Q: What surface does this minibinder cover on its target, a FAS1 domain-containing protein from Bacteroidota?

Target: MTTIIKKTCVYPFFALLFFQVLSSCSKNDYINDGGVHQAKVNMTTYDYLASHPKFDSLVRIIDRANLKELVNSDITFYATTNWGVADYVSAKKQQRIAEVGDENISFDIDDIDPKRLDSLKIYMFKGKVERDKLDLNGAYYNNLFGTIPGVRFQLGLRRTRDYSSYVDYVDYLYYTKVNGTLDSEEPNQNAIPEAERDVRVDVQTSGIITTTGVIHVLHGDHRLFFNKEKMASN

Starting binder: NKFAEKLEEKFEKVKKKKKLTDKELSSLEFDFEIIYNYAKGKGGNPKEILKLAAEILDPNTNKIFLDLIIEVKEELKKQ

This is the structural model for those sequences.
């Protein structure tokens, strides 16, 4: 029924909007290649992200940063969703309110400092970092942002056997920003100041293979740029 | 194919029945699209679909959806 969705000129505005949202996610973008345990799509990484409303905020940041060409290069992109961008924007708005003392200050994606936008590269890794490159111990990887003093970036797998009646185990991906010594290696983990604690995000959906690279979709609770600033009303 | 049709039927019921936040719904709909298209295009058996889901989906975030896949698999096994 794909021919019915293309164009409607007479439908009510509300029904048309609802129908358009559903149809934007229903393009035949997934390659059906007969036996792989992968989500393959016949699109570039940028076009895939632009085709799904849940990445609208991320795409705006990519565009503002002029990173489209890099996004479509041979990279693995740990992509944040609208929720993580919104959380960051909300935190920065609260900071600005506190600095100025005016609760009516607006702050949105277009107000993010241009110098900060290049930090989106912390989510980009050269090559195809797929499940078969990762293990349960994790390893440290260099992202395309470059070296940050005192910081390392760990990629790895976590395992559960909660579904062992149906599959032997489930290994799911994570990405950890390690501040200083890995928290699990500290002699007293309870004494680590909150600002110095590692920040892990689990990958909600992994291994989307595009024509140009790989996408791993980050959990919606991840705040953009691993930002730790509290949203204090005081 | 029967798996994809049954999966869609049950997924629509879960969306109406469960009290889901917008974030939860967005995540489930995104993952449903991926698995549904795989199930529809492959015509594959439910075990292969569950294995794909276990390989690409975080089981903690997607518990509801993984449980639906298992439920459909078990329901079709009875036929």
């Amino acid at each position: 029924m794909t021919t019915i969705i293309k164009k409607t000129c007479v439908y009510p505005f509300f029904a048309l909007l609802f129908f358009q949202v559903l149809s934007s996610c229903s393009k035949n973008d997934y390659i059906n290649d007969g036996g792989v345990h992968q989500a393959k799509v016949n699109m570039t990484t940028y076009d895939y992200l632009a085709s799904h409303p849940k990445f609208d905020s991320l795409v705006r940041i990519i565009d503002r940063a002029n990173l489209k060409e890099l996004v479509n290069s041979d990279i693995t992109f740990y992509a944040t969703t609208n929720w993580g961008v919104a959380d960051y924007v909300s935190a920065k708005k609260q900071q600005r309110i506190a600095e100025v003392g005016d609760e009516n200050i607006s702050f949105d994606i277009d107000d993010i400092d241009p110098k900060r936008l290049d930090s989106l590269k912390i989510y980009m890794f050269k090559g195809k970092v797929e499940r078969d490159k990762l293990d349960l111990n994790g390893a440290y990887y260099n992202n395309l942002f470059g070296t940050i003093p005192g910081v390392r970036f760990q990629l790895g797998l976590r395992r559960t056997r909660d579904y062992s009646s149906y599959v032997d185990y489930v290994d799911y991906l994570y990405y950890t920003k390690v501040n200083g010594t890995l928290d699990s290696e500290e002699p007293n983990q309870n004494a680590i100041p909150e600002a110095e604690r590692d920040v892990r995000v689990d990958v909600q959906t992994s291994g989307i293979i595009t024509t140009t690279g790989v996408i791993h979709v980050l959990h919606g609770d991840h705040r953009l740029f691993f930002n730790k600033e509290k949203m204090a009303s005081n | 194919n029967k798996f994809a049709e049954k999966l869609e039927e049950k997924f629509e019921k879960v969306k109406k029945k469960k009290k889901l936040t917008d974030k939860e719904l967005s995540s489930l709909e995104f993952d449903f699209e991926i698995i549904y298209n795989y199930a529809k295009g492959k015509g594959g058996n439910p075990k292969e679909i569950l294995k794909l889901a276990a390989e690409i989906l975080d089981p903690n975030t997607n518990k509801i959806f993984l449980d639906l896949i298992i439920e459909v698999k078990e329901e079709l096994k009875k036929q």

A: Binder helix 2 lies across a pocket lined by target Tyr48, His52, Lys54, Phe55, Thr205, Ile208 and Val217. Helix 3 and the following loop run past target His37 and the strand carrying Gln204 and Ser206, while helix 4 meets target Tyr163 and Tyr166. All structures and binding outcomes here are computed, not measured.

Q: In the binder, Ser27 hydrogen-bonds to target Gln204, Phe30 fills the pocket, Glu55 meets target His37, Arg131 and Ser206, and Thr61 bonds to target His219. Is Ser27Leu/Phe30Glu/Glu55Gly/Thr61Ser bad news for binding?

A: Yes, predicted binding suffers badly, and no reliable pose emerges. Burying a charge in the largely hydrophobic pocket is a plausible cause, though the other substitutions may contribute.

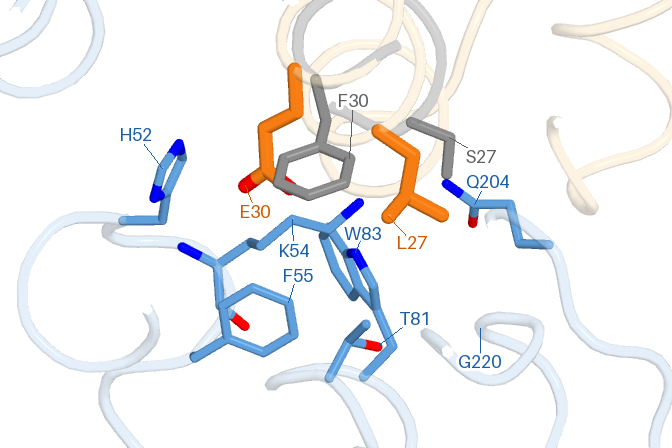
Phe30Glu and Ser27Leu laid onto the earlier pose, old side chains gray and new orange, with target His52, Phe55 and Gln204 in blue. These views use one predicted model apiece and draw its polar contacts as dashes; the description keeps to bonds found in a majority of the models.

Q: Binder Asp22 touches target Trp83, Ser26 grazes target Lys54 and Trp83, Gly41's backbone bonds to target Asn32, and Ile70 meets target Tyr163 and Tyr166. Should I expect Asp22Glu/Ser26Asp/Gly41Ile/Ile70Gln to leave binding intact, or change it?

A: Leave it about intact, the prediction says, so the start remains the current lead. Asp26 pairs with target Lys54 and Ile41 reaches target Tyr30 and Ile31, but Gln70 loses target Tyr163. Gains and losses may cancel.

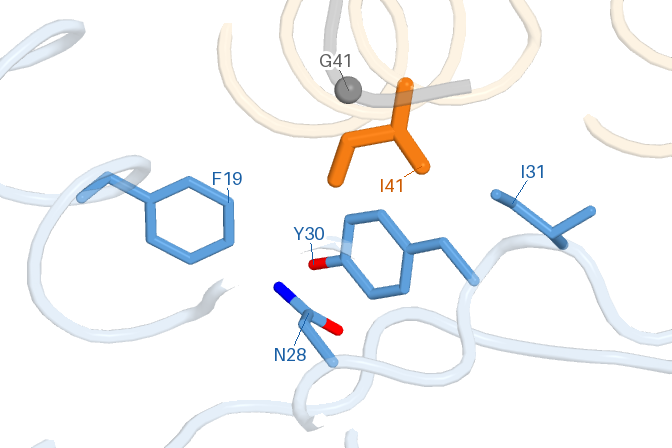
Gly41Ile near target Tyr30 and Ile31, with the old binder laid onto the new pose.

Q: Binder Ser26 skims target Lys54, Ile34 rests on target Tyr30, Lys42 brushes the target loop around Gly34, and Leu52 covers target His37 and Gln38. Does Ser26Glu/Ile34Arg/Lys42Ser/Leu52Asn improve binding?

A: No, it is predicted to bind worse. Glu26 bonds to target Trp83 and Arg34 to the backbone of target Ser206, but Ser42 and Asn52 make little contact. Losing hydrophobic cover at binder positions 34 and 52 may outweigh the new bonds.

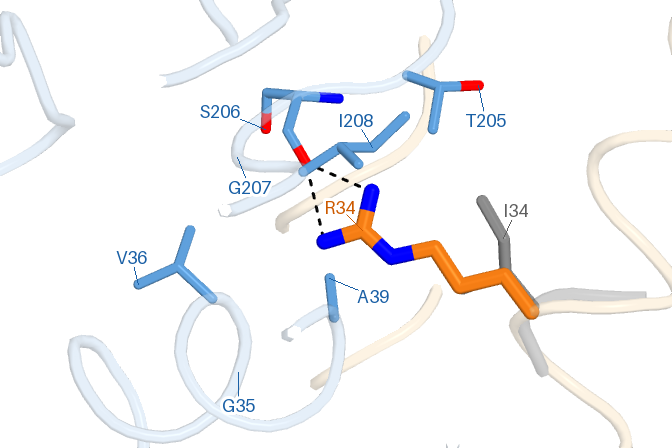
Ile34Arg near target Thr205 and Ser206, with the old binder laid onto the new pose.

Q: Phe30Asp/Ile70Val changes the binder's pocket residue and its contact with target Tyr163 and Tyr166. Is that bad news?

A: Yes, predicted binding falls steeply, with no dependable pose. The likelier culprit is aspartate, which is short, charged and costly to bury, although it isn't tested alone.

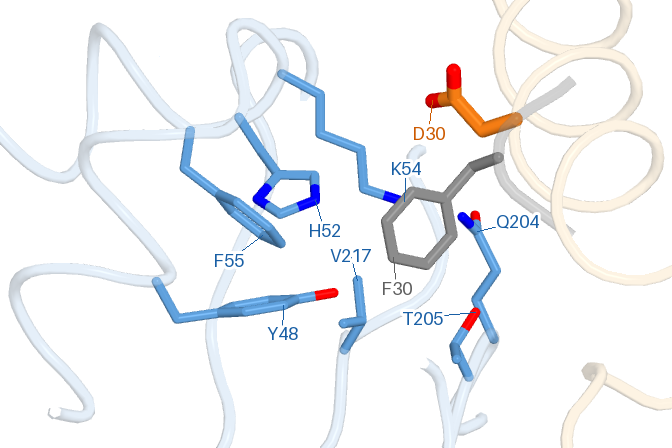
Phe30Asp among target Tyr48, His52, Phe55 and Val217.

Q: Phe30Ile/Glu48Gln/Ile56Glu/Asn62Ser alters the pocket residue too. Binder Ile56 shares a backbone bond with target Ser206, while Glu48 and Asn62 just graze target His37 and Gln204, respectively. Will binding hold or change?

A: Change, much for the worse in the prediction, and the binder finds no convincing placement. Hydrophobicity alone may not satisfy the pocket, but the new charge at binder position 56 could also be responsible.

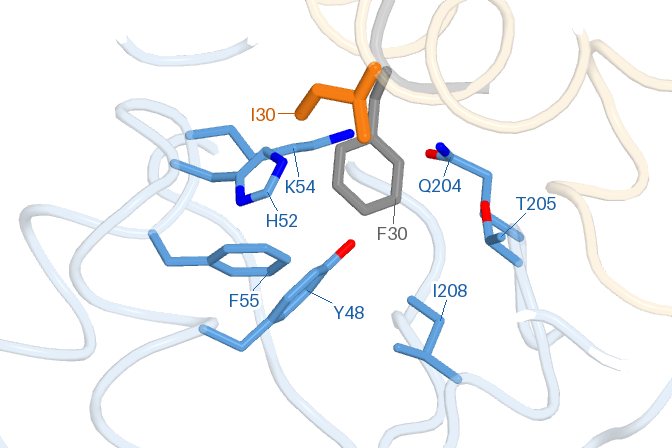
Phe30Ile laid onto the earlier pose, beside target Tyr48, Phe55 and Ile208.

Q: Does Asp22Leu/Phe30Trp/Gly41Val/Ile56Gln make it bind better? The old residues meet target Trp83, the pocket, Asn32 and Ser206, in that order.

A: No, computed binding is far worse, again without a trustworthy pose. Tryptophan may be too bulky for the pocket, though the accompanying substitutions cloud that reading.

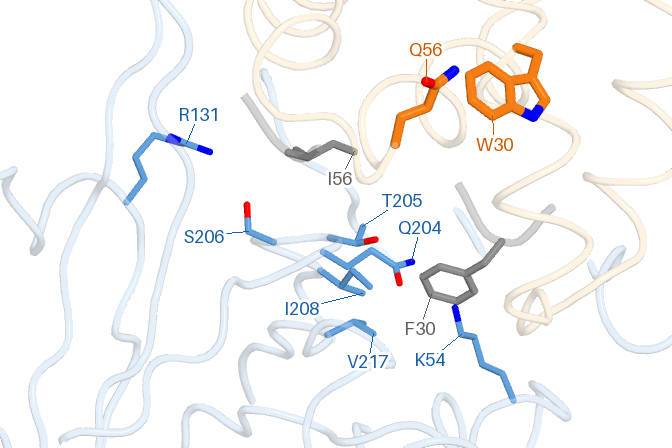
Phe30Trp and Ile56Gln laid onto the earlier pose, near target Lys54, Ser206 and Ile208.

Q: Binder Lys42 only brushes the target loop around Gly34, and Asp67 scarcely reaches target Tyr163. Is Lys42Tyr/Asp67Tyr bad news?

A: Yes, modelled binding suffers greatly. Tyr67 reaches target Tyr166, but Tyr42 finds no stable partner, and contacts elsewhere with target Val167, Tyr172 and His219 loosen. These changes don't readily explain so large a drop.

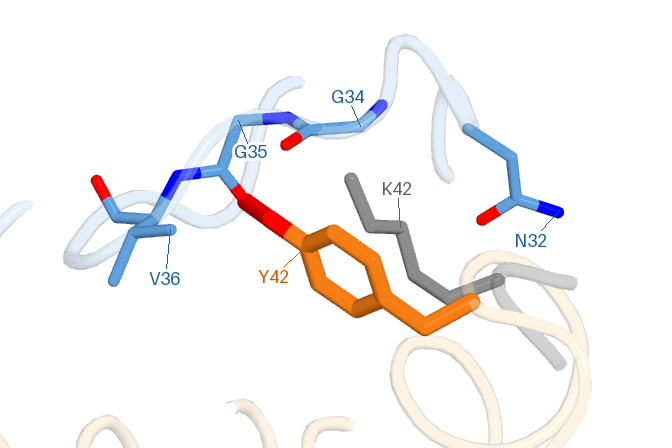
Lys42Tyr beside target Asn32, Gly34, Gly35 and Val36.

Q: Binder Leu52 lies against target His37 and Gln38, and Pro59 against target Thr160, Tyr163, Val170 and Tyr172. Should Leu52Phe/Pro59Glu leave binding intact, or change it?

A: Change it, for the better by prediction, and this variant becomes the current lead. The pose shifts, Phe52 extends to target Ala39, and Glu59 forms a salt bridge with target Arg158 while keeping Tyr172. Both the broader ring and the charge pair could help.

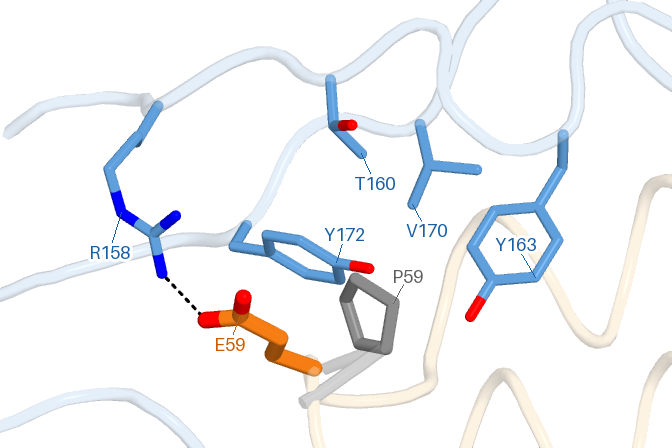
Pro59Glu with target Arg158, Tyr163 and Tyr172.

Q: In that lead, binder Lys51 and Glu55 touch target His37, Asn60 bonds to target His219, and Ile70 touches target Tyr166. Does Lys51Glu/Glu55Lys/Asn60Arg/Ile70Met bind better?

A: Yes, predicted binding goes up, making this the current lead. Arg60 keeps target His219 and adds salt bridges to target Asp202 and Asp221, Lys55 hydrogen-bonds to target His37, and Glu51 and Met70 retain the old partners. Matching the acidic patch looks useful, but no substitution is isolated.

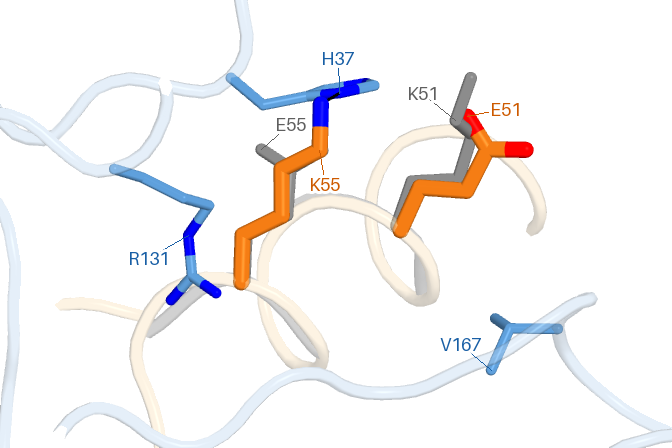
Glu55Lys and Lys51Glu near target His37, Arg131 and Val167.

Q: Binder Lys42 now bonds to the backbone of target Gly34, and Ile56 pairs backbones with target Ser206. Is Lys42Tyr/Ile56Tyr bad news?

A: Yes, expected binding drops sharply. Tyr56 keeps the backbone bond and leans on target Ser206 and Gly207, while Tyr42 trades target Gly34 for Ile31. Contacts with target His37 and Ala39 thin out, suggesting that the rings unsettle helix 3.

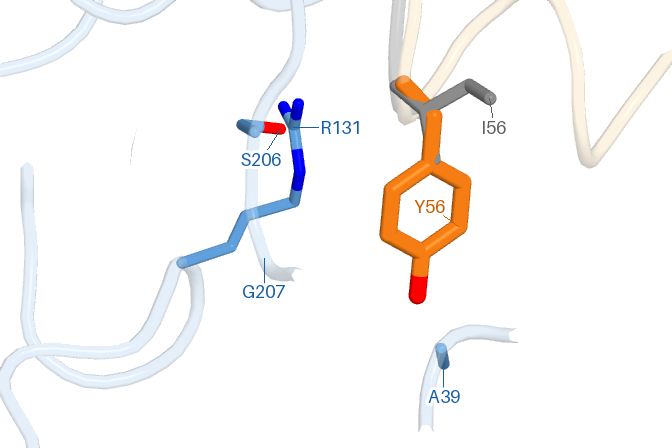
Ile56Tyr beside target Ala39, Ser206 and Gly207.

Q: Binder Ser26, Ser27, Phe30 and Asn37 meet target Trp83, Gln204, the pocket and Tyr30, respectively. Would Ser26Glu/Ser27Asp/Phe30Thr/Asn37Gln preserve binding or change it?

A: Change it, with a large predicted loss. Asp27 gains a salt bridge to target Lys54, but that lysine is all Thr30 touches, and Gln37 loses its hold. An underfilled pocket probably outweighs the polar gains at its rim.

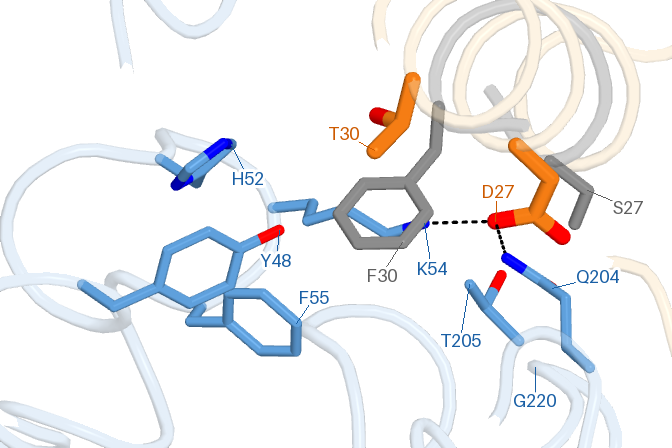
Phe30Thr and Ser27Asp with target Lys54, Phe55 and Gln204.

Q: Binder Glu48, Glu51 and Phe52 all engage target His37, and Ala54 touches target Val167. Does Glu48Ser/Glu51Leu/Phe52Asn/Ala54Ile strengthen binding?

A: No, it is modelled to bind worse. Ile54 adds target Val170, but Ser48 and Leu51 disengage and Asn52 makes only glancing contact. Stripping away the partners of target His37 is the likely cost.

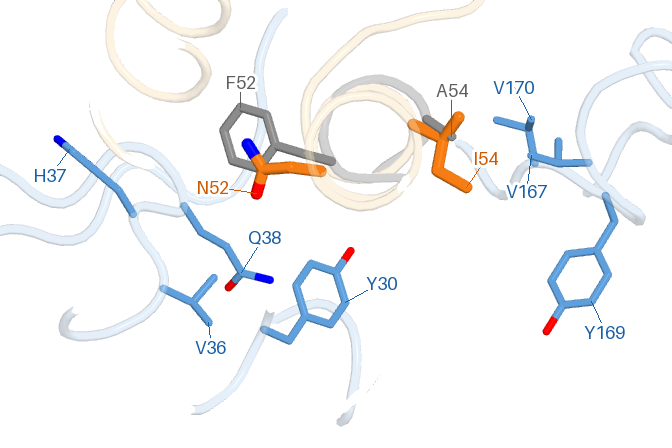
Ala54Ile and Phe52Asn near target His37, Gln38, Val167 and Val170.

Q: Binder Gly41 hardly reaches target Asn32 and Gly34, and Asn62 rests on target Tyr172. Is Gly41Ala/Asn62Leu bad news?

A: No, good news: predicted binding rises, and this becomes the current lead. Ala41 settles against target Asn32, and Leu62 nestles among target Tyr163, Val170 and Tyr172. Leucine plausibly suits that hydrophobic patch, while alanine may steady helix 2.

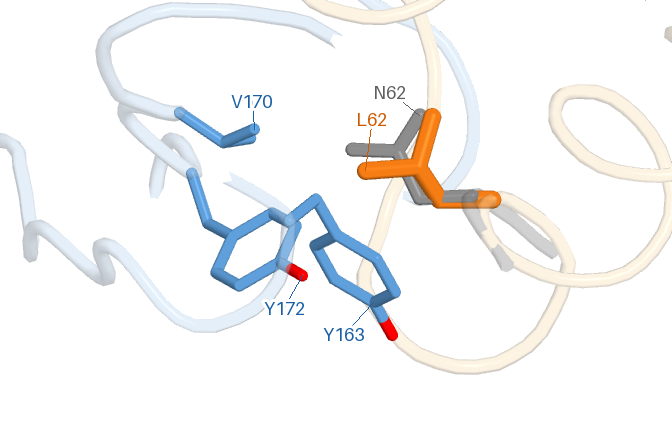
Asn62Leu among target Tyr163, Val170 and Tyr172.

Q: Binder Phe30 occupies the pocket, Tyr36 has no regular partner, Asp58 pairs backbones with target Gln204, and Leu66 meets target Tyr163 and Tyr166. Should Phe30His/Tyr36His/Asp58His/Leu66Ile leave binding intact, or change it?

A: Leave it roughly intact, as computed, so the current lead stays. His30 touches target Lys54 and bonds to Tyr48, while His58 keeps the backbone pairing and adds target Tyr172, Asp202 and Val203. A modest flat ring may suit the pocket, or His58 may offset a loss there.

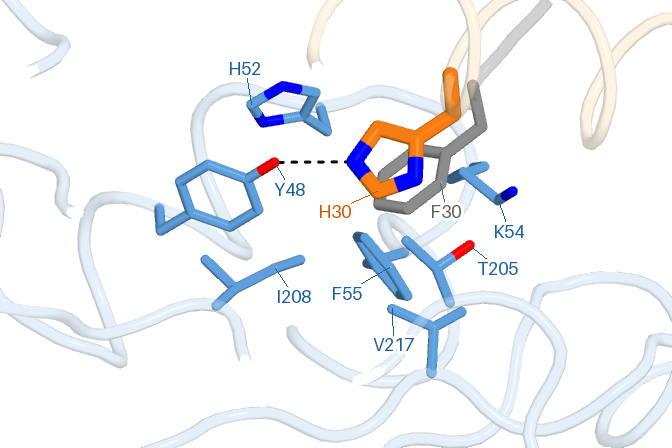
Phe30His among target Tyr48, Lys54 and Phe55.

Q: Binder Ile34 touches target Tyr30 and Ile208. Lys55 touches target His37, with backbone bonds to target Arg131 and Ser206. Does Ile34Phe/Lys55Glu bind better?

A: No, predicted binding stays about the same, and neither substitution is kept. Phe34 swaps target Tyr30 for Ala39, and Glu55 adds a salt bridge to target Arg131. Binder position 55 seems to accept either charge, perhaps because its backbone bonds persist.

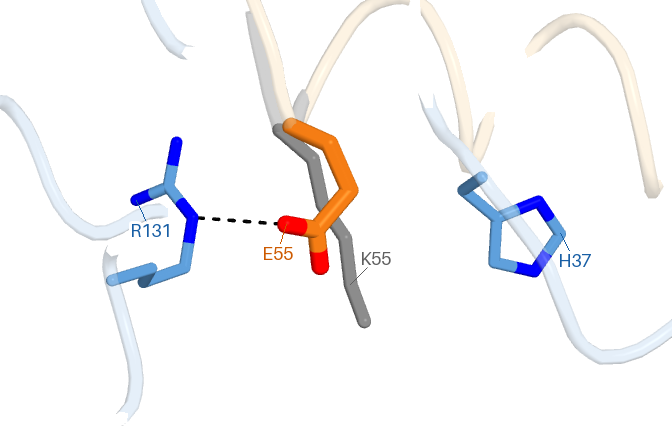
Lys55Glu beside target His37 and Arg131.

Q: Binder Ser26, Lys55 and Met70 contact target Trp83, His37 and Tyr166, respectively, and Leu62 sits in its hydrophobic patch. Is Ser26Asp/Lys55Glu/Leu62Pro/Met70Gln bad news?

A: Yes, computed binding suffers heavily. Pro62 loses target Val170, and binder Glu59 ends up near the like-charged target Asp202. Asp26, Glu55 and Gln70 each appear in neutral variants, so suspicion falls on proline, which may distort the junction between the loop and helix 4.

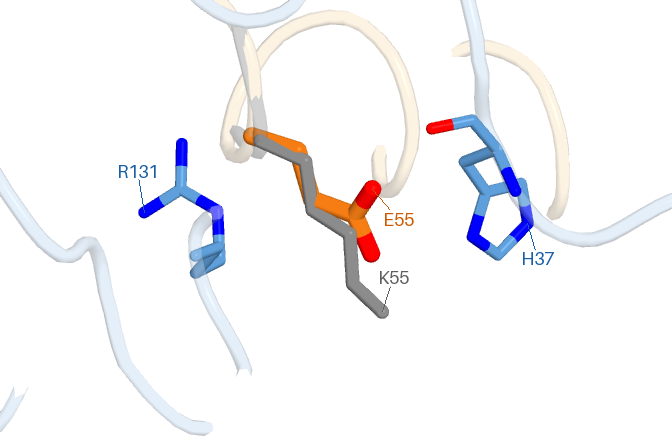
Lys55Glu with target His37 and Arg131.

Q: Binder Phe52 spans target His37 to Ala39, Lys55 touches that histidine, Ile56 bonds to target Ser206, and Met70 meets target Tyr166. Will binding hold or change with Phe52Leu/Lys55Ser/Ile56Tyr/Met70Phe?

A: Change, for the worse in the prediction. Tyr56 reaches target Gln38 and Phe70 keeps target Tyr166, but Leu52 retains only target His37, which binder positions 48, 51 and 55 all release. A looser grip on that loop probably contributes.

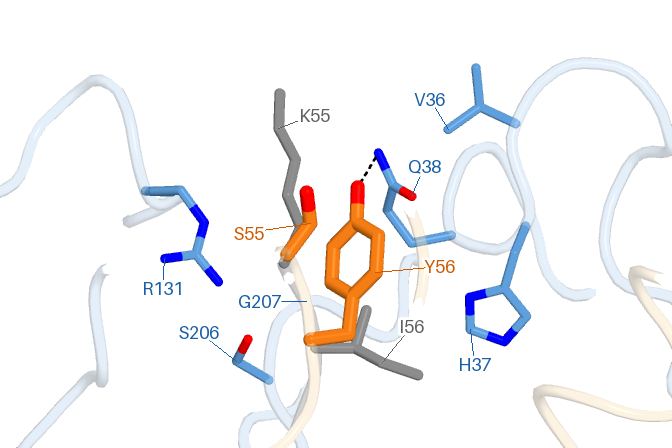
Ile56Tyr and Lys55Ser near target His37, Gln38, Arg131 and Ser206.

Q: Binder Phe30 fills the pocket, Asn37 touches target Tyr30, Leu50 grazes target Tyr166 and Val167, and Arg60 bridges target Asp202 and Asp221. Does Phe30Gln/Asn37Tyr/Leu50Trp/Arg60Gln improve binding?

A: No, it is predicted to bind far worse. Gln30 bonds to target Tyr48 and Trp50 to target Tyr166, but most pocket contacts vanish, and Gln60 forms no salt bridges. Gln30 has much the same partners as the tolerated His30, so the missing ring or the lost charge at position 60 may be the difference.

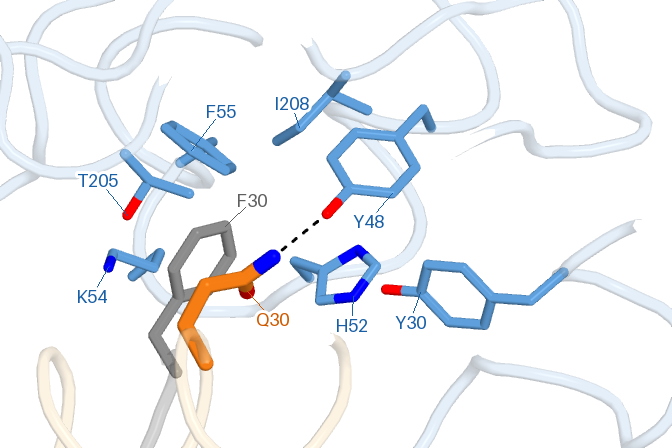
Phe30Gln among target Tyr48, Lys54 and Phe55.

Q: Which design comes out best overall?

A: The one carrying Gly41Ala/Lys51Glu/Leu52Phe/Glu55Lys/Pro59Glu/Asn60Arg/Asn62Leu/Ile70Met. It is predicted to bind far better than the start, with a confidently modelled interface.

Final binder: NKFAEKLEEKFEKVKKKKKLTDKELSSLEFDFEIIYNYAKAKGGNPKEILEFAAKILDERTLKIFLDLIMEVKEELKKQ

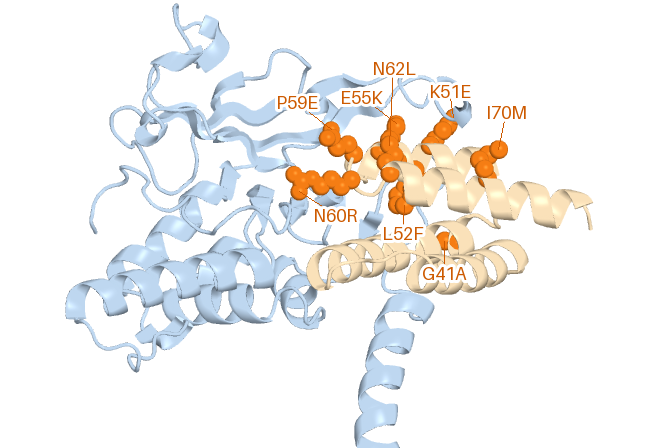
The final complex, target pale blue and binder pale orange, with side chains that differ from the start as orange spheres.

Q: So what does this target want from a binder?

A: The predictions favor a modest aromatic ring at binder position 30: phenylalanine, or possibly histidine. They also favor Phe52 and its polar neighbors around target His37, an acid at 59 facing target Arg158, arginine at 60 between target Asp202 and Asp221, and leucine at 62 against target Tyr163, Val170 and Tyr172. Binder positions 55, 56 and 58 supply backbone bonds to the target strand at Gln204 and Ser206.

Because the substitutions come in groups, individual preferences remain inferences. With that caution, the predictions disfavor non-aromatic residues or tryptophan at binder position 30, asparagine at 52, proline at 62, and replacing Lys42 or Ile56. They also argue against gaining contacts at the edges while emptying the pocket or releasing target His37.